The binder covers a patch of the target made of a helix rich in greasy side chains, the strands beside it, and several loops carrying charged residues. The target is an FMN-binding flavin reductase domain protein from Desulfurococcaceae.

Target sequence: MPARPYRLLYPLRTYLITSGSYPEEYNVMTADWVTVVSSQPFYVAVSIAPERYTYRLVKKHGEFVVAVPSWELLREVWLAGSLSGPAKLRELRLTFERGRRVKAPVIREAVANLECRVLESKLYGDHELFIGEVVYTHHTPRAYDDLTPRPDLKVILHLSGNMFLSNETVVTSV

Starting design, a 70-residue minibinder: QSMATRYAQLEKLFESPEEFRRLLARVLEQWEKRKAARDAGDADAEDLADVDLDLDDEYFEALREEFLKQ

Co-folded model of the target and the binder:
């Protein structure tokens, strides 16, 4: 078995995950292991290692936000995934605001925010899989046209370690 | 790609080399504390980490080496 064989499923899209109760107790982490589970009802899954501080907040509060960064947030993606503790939040050039349906903060600079309530979770090996019901969404029209990402939207794709890429803008319709 | 090139690319994400060095120093200090705790078998110290980019000790060791050269 090669080292880190799960990388064979990369590149993965990179997100920021928040949890807690803004502004009293909250955090943000960088995460690649995020996916849609159901369209109606709208469910997502996030896989989080129990060692993460954000894991404790998700367990405690039963809520999280999936914030969708564009390429311009690559600095924040790296910092949120590399730095811990109170210094992290002050060093991120992010504007946190309380969610509309959850206490966890949304990120203004993200192109979309999905506010989630945890339905259930289960430990699978070294990560716990959280299933969240999406109870509110917001997106910027600068990045989406009728919920289709605009061709000039540059997303963050994680290749491996510290390597990232963004998408090309060429659209092919089949 | 060499670590020197990767270091320079990371630095460009920040407003200045001074900001980058300050923040990277904090990242490396936190990593060193986590590594020391892990090597000593202290699982409680790792509970405060929020590092989820699949970055390992080899990456941070190479990054620190480059940081000290600068």
């Amino acid at each position: 078995m090669p080292a880190r064989p799960y990388r064979l499923l990369y590149p993965l899209r990179t997100y920021l995950i928040t949890s807690g109760s803004y502004p009293e107790e909250y955090n943000v982490m960088t995460a690649d292991w995020v996916t849609v589970v159901s369209s109606q009802p709208f469910y997502v899954a996030v896989s989080i290692a129990p060692e993460r501080y954000t894991y404790r907040l998700v367990k405690k509060h039963g809520e999280f936000v999936v914030a969708v960064p564009s390429w311009e947030l690559l600095r924040e993606v790296w910092l949120a995934g590399s730095l811990s503790g109170p210094a992290k939040l002050r060093e991120l050039r992010l504007t946190f605001e309380r969610g509309r349906r959850v206490k966890a903060p949304v990120i203004r600079e993200a192109v979309a925010n999905l506010e989630c309530r945890v339905l259930e979770s289960k430990l699978y090996g070294d990560h716990e899989l959280f299933i969240g019901e999406v109870v509110y969404t917001h997106h910027t029209p600068r990045a989406y046209d009728d919920l289709t990402p605009r061709p000039d939207l540059k997303v963050i794709l994680h290749l491996s370690g510290n390597m990232f890429l963004s998408n090309e803008t060429v659209v092919t319709s089949v | 790609q060499s670590m020197a090139t990767r270091y320079a690319q990371l630095e460009k994400l920040f407003e200045s080399p001074e900001e980058f060095r300050r923040l990277l120093a904090r990242v490396l200090e936190q990593w060193e504390k986590r590594k020391a705790a892990r090597d000593a078998g202290d699982a409680d110290a790792e509970d405060l980490a929020d590092v989820d980019l699949d970055l390992d000790d080899e990456y941070f060791e190479a990054l620190r080496e480059e940081f000290l050269k600068q």

All structures and changes in binding here are computed, not measured. The binder's first two helices lie along target L74 to S84, and the loop before its third helix reaches across target M29, T30 and F164. Every swap is in the binder, and each design is compared with the working design, the best so far.

Design 1, with F14Y, E19Q, D47N and Y59W, shows much poorer predicted binding. Y14 trades packing against target R75 and W78 for a hydrogen bond to W78, and Q19 gives up the salt bridge to target R75. W59 packs against target W78 without the old hydrogen bond. The weakened hold on this helix may explain the drop.

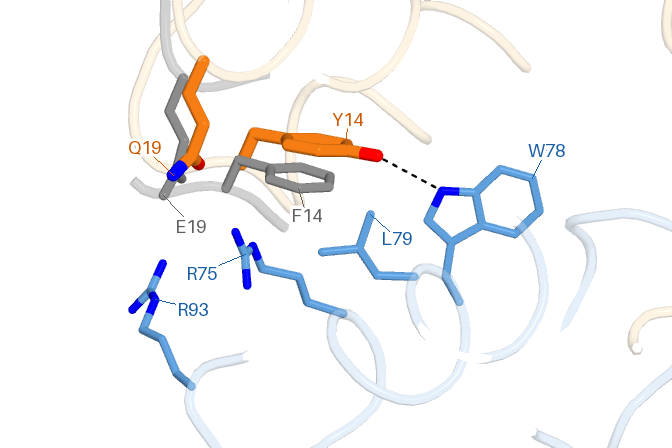
F14Y and E19Q near target R75, W78, L79 and R93, with old side chains gray, new ones orange and target residues blue. Each close-up shows one of several predicted models, with close polar atoms joined by dashes; a bond that most other predictions lack is treated as absent in the text.

Design 2 carries R26Y, D50Y and Y59Q, and is predicted to bind about the same as the working design. Y26 replaces a salt bridge to target E91 with packing on L83 and E91. Y50 loses the polar links to target N27, T54 and K88, while Q59 moves from target W78 to R4. The contacts do not explain why this costs so little. The starting design stays.

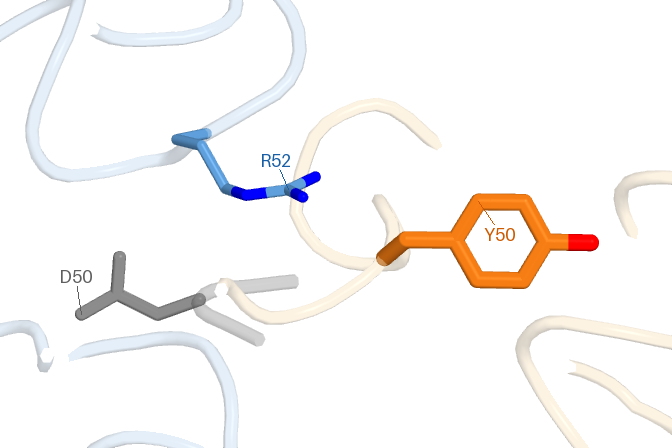
D50Y beside target R52, with the old binder laid onto the new pose.

Bearing L10Y, E19L, A49E and D50F, design 3 is expected to bind less strongly. The pose shifts: E49 takes over D50's polar partners, and F50 settles against target T30, H158 and F164. Y10 reaches target N162 and F164, but L19 cannot form the salt bridge to target R75. The new contacts bring no net benefit.

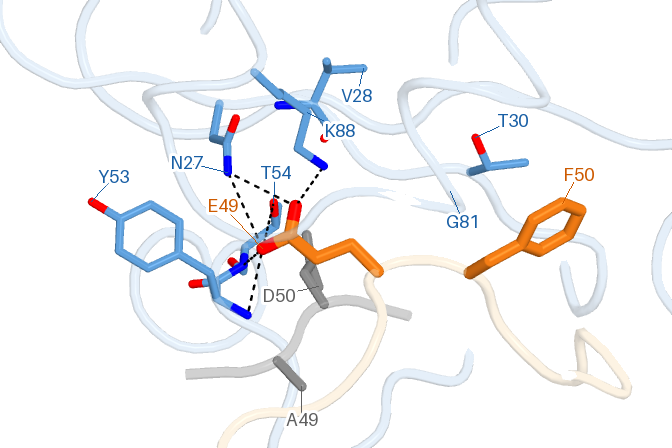
D50F and A49E among target N27, T30, T54 and K88, with the old binder laid onto the new pose.

Design 4 logs R6Q, A45P, D47E and D52S, and predicted affinity improves. Q6 keeps a hydrogen bond to target N162, while P45 and E47 make no lasting contact. S52 gives up a salt bridge to target R52 but hydrogen-bonds to the backbone of target T30 and G81. A small polar residue may seat the loop better, though no swap is tested alone. This becomes the working design.

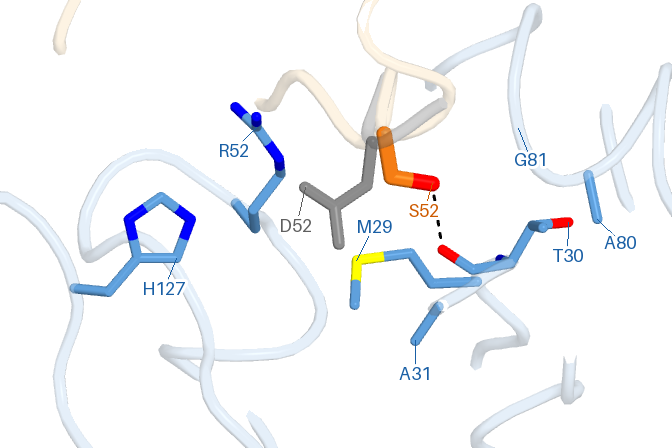
D52S with target M29, T30, R52 and G81.

The entry for design 5, with L13Y, F14Y, L53R and L55V, lists a strongly unfavorable predicted effect. Y13 loses target R75, and Y14 loses target W78. R53 leaves the largely hydrophobic pocket of target T30, W78, H158 and F164 to pair with D126, and V55 keeps only a backbone bond to target R4. Lost nonpolar packing is a likely cause.

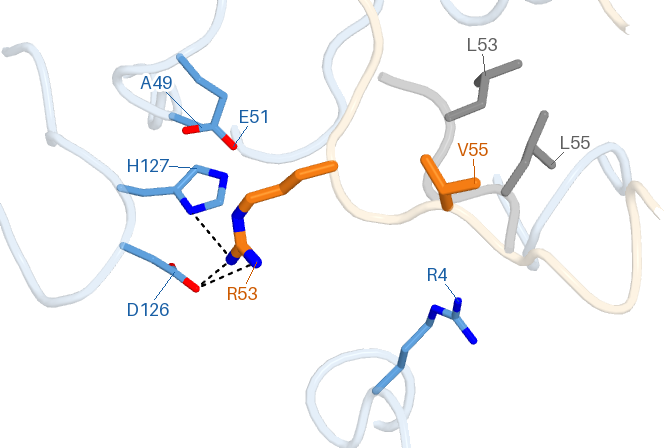
L53R and L55V near target R4, E51, D126 and H127, with the old binder laid onto the new pose.

Design 6, with Q1M, R26F and E47T, shows essentially unchanged predicted binding. F26 rests on target L83 and E91 in place of the salt bridge, perhaps an even trade. M1 stays clear of the target, and T47 only grazes target S84. None is kept.

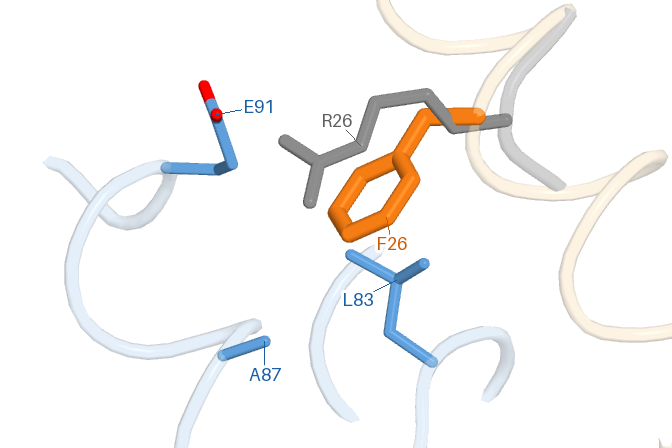
R26F beside target L83, A87 and E91.

Design 7 carries E46A, A49N and D54G, and is predicted to bind tighter than the working design. N49 retains the backbone bond to target Y53, and its amide adds hydrogen bonds to target R52 and the backbone of E51. A46 makes only glancing contact. G54 sheds salt bridges to target R4 and R7, so the set succeeds without them, possibly because glycine lets the loop bend more easily. All three swaps enter the working design.

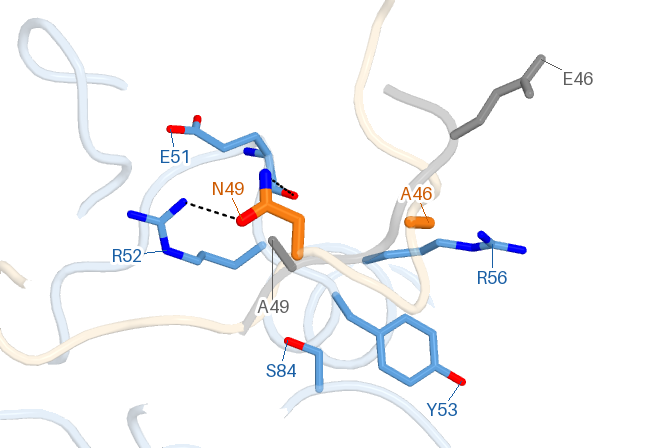
A49N and E46A near target E51, R52, Y53 and R56.

Bearing L53I, Y59K and L63A, design 8 is expected to bind far less strongly. I53 shifts from target T30 and F164 toward W78 and G81, suggesting that shape matters in this pocket as well as greasiness. K59 loses hydrogen bonds to target W78 and N162 and puts positive charge near target R7, which may add repulsion. A63 drops a marginal contact with target W78.

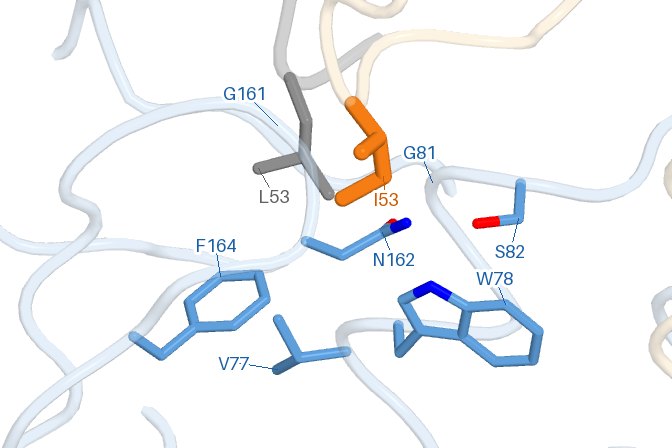
L53I among target W78, G81, G161 and F164.

Design 9 logs M3F, L23K and R26F, with predicted affinity roughly maintained. K23 exchanges packing on target L79 for a salt bridge to E91, but sits near the like-charged target R75, and binder R22 loses its own bridge to E91. F26 lies on target L83, A87 and E91, while F3 brushes target N162. Gains and losses may cancel, and the working design stands.

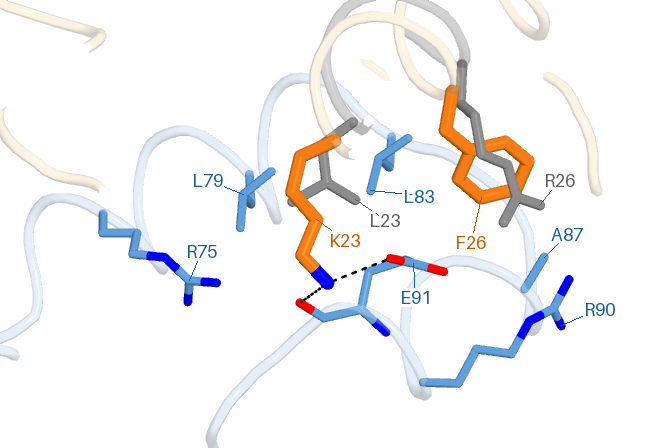
L23K and R26F near target R75, L79, L83 and E91.

The entry for design 10, with Q1M, R26F and L68E, lists little or no predicted effect. M1 now packs against target M163, and F26 against target L83 and A87. Position 68 stays off the interface. Extra packing at these edges seems to add little, and the swaps are left behind.

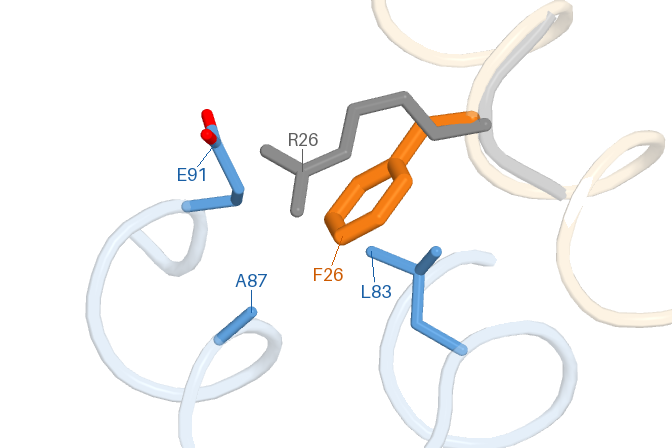
R26F with target L83, A87 and E91.

Design 11, with R22K, S52F and D56I, shows much poorer predicted binding. No reliable pose emerges, so the new contacts are unknown. S52 had nestled against the backbone of target T30 and G81, where a phenyl ring may not fit. Isoleucine also cannot reproduce D56's salt bridge to target R4, whereas K22 at least keeps the charge that paired with target E91.

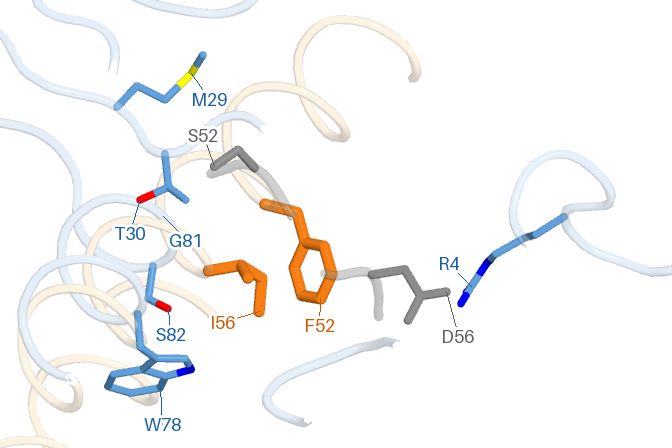
S52F and D56I near target R4, M29, T30 and G81, with the variant laid onto the earlier design's pose.

Design 12 carries L13E, E15G, R26N and L63M, and is predicted to bind more weakly than the working design. E13 still touches target L74 but no longer R75, and G15 removes both packing and a salt bridge with target R93. These losses plausibly outweigh N26 settling on target L83 and M63 skimming target N162.

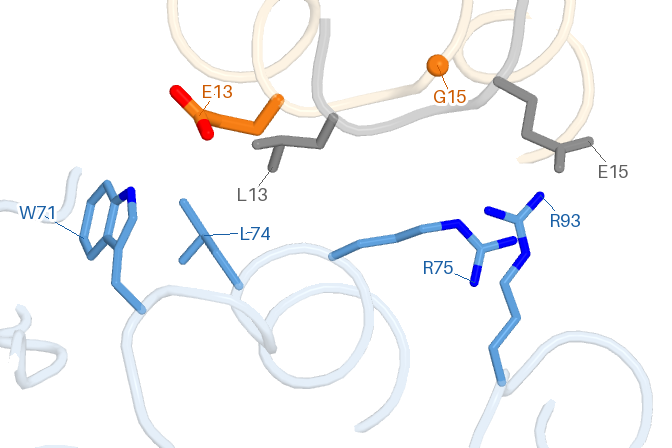
L13E and E15G near target L74, R75 and R93.

Bearing L10Y, L13W and D56Q, design 13 is expected to bind far less strongly. Y10 again reaches target N162 and F164, while binder Q6 loses its backbone bond to N162. W13 turns from target R75 toward W71 and E72, and Q56 lacks the salt bridge to target R4. The larger rings may unsettle the first helix, but the lost charge could matter as much.

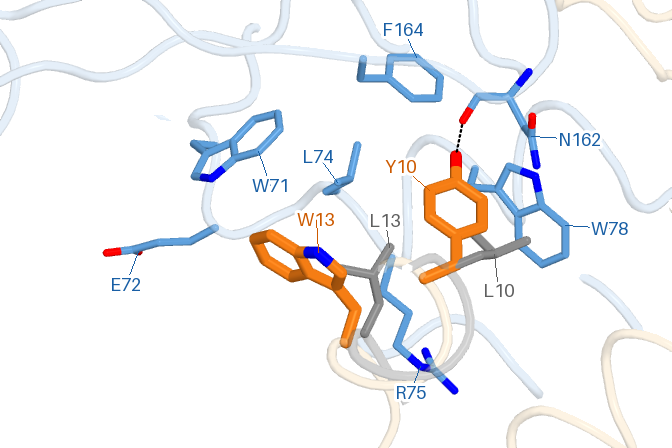
L13W and L10Y along target W71, L74, W78, N162 and F164.

Design 14 logs Q6R, R26L and N49A, and predicted affinity worsens. R6 hydrogen-bonds to target N162 but gives up packing on M163, and L26 rests on target L83. A49 keeps only the backbone bond to target Y53, losing the links to E51 and R52. This fits a useful role for N49, though two earlier swaps are undone at once.

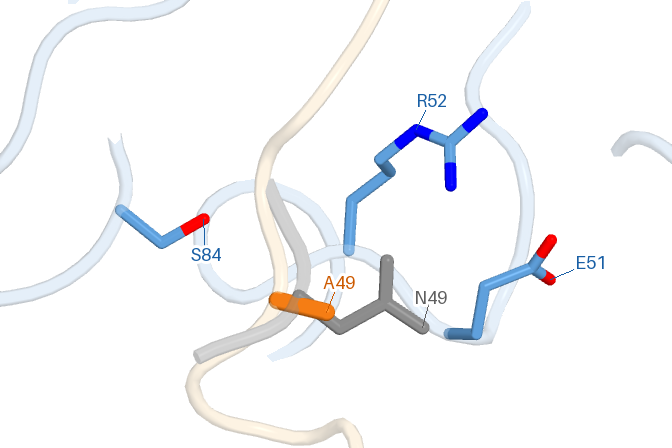
N49A beside target E51, R52 and S84.

The entry for design 15, with Q6Y, F14V and D56N, lists a strongly unfavorable predicted effect. V14 appears too short to span target R75, W78 and L79, and nearby binder E19 loses its salt bridges to target R75 and R93. N56 no longer pairs with target R4. Y6 keeps the packing on target M163 but not the bond to N162.

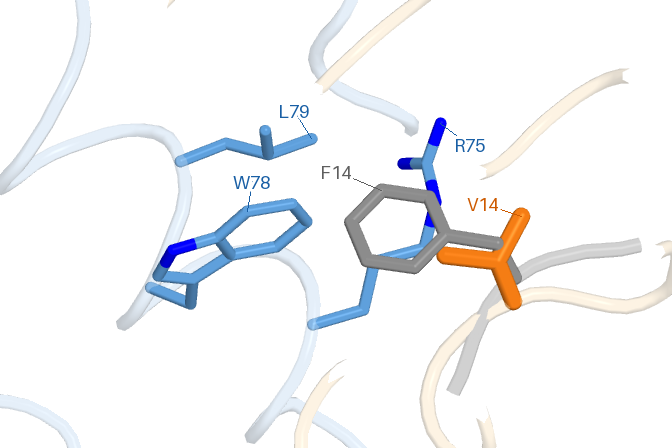
F14V facing target R75, W78 and L79.

Design 7 is the best overall, with a confidently modelled interface and far better predicted binding than the start. It carries R6Q, A45P, E46A, D47E, A49N, D52S and D54G.

Final sequence: QSMATQYAQLEKLFESPEEFRRLLARVLEQWEKRKAARDAGDADPAELNDVSLGLDDEYFEALREEFLKQ

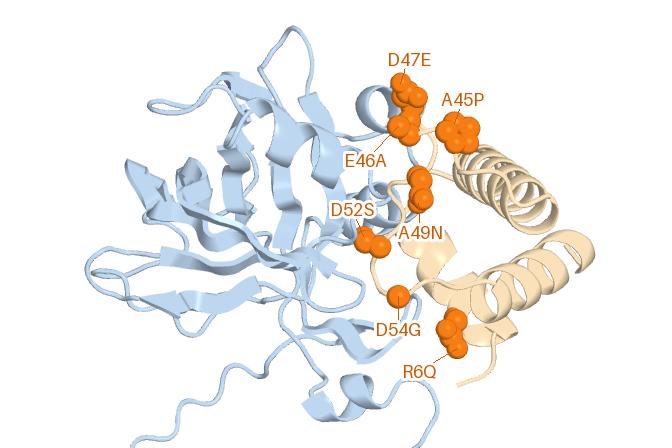
The final complex, with the target pale blue, the binder pale orange and the side chains that differ from the start as orange spheres.

Because the swaps come in groups, the lessons for single positions are inferences. The predictions favor a close-fitting hydrophobic face against target L74, R75, W78 and L79, supplied by binder L10, L13 and F14 with support from L23 and V27. They also favor acidic side chains at binder 15, 19 and 56, facing target R93, R75 and R4.

In the binder's long loop, the favored pattern is an amide at 49, a small polar residue at 52, leucine at 53 against target T30, H158 and F164, and glycine at 54. D50 and Y59 make rich polar contacts, although one design replaces both at little predicted cost. Position 26 tolerates aromatic rings without clear gain.

The predictions argue against larger rings at binder 10 and 13, tyrosine or valine at 14, bulk at 52, arginine or isoleucine at 53, loss of the charge at 56, and lysine at 59 near target R7.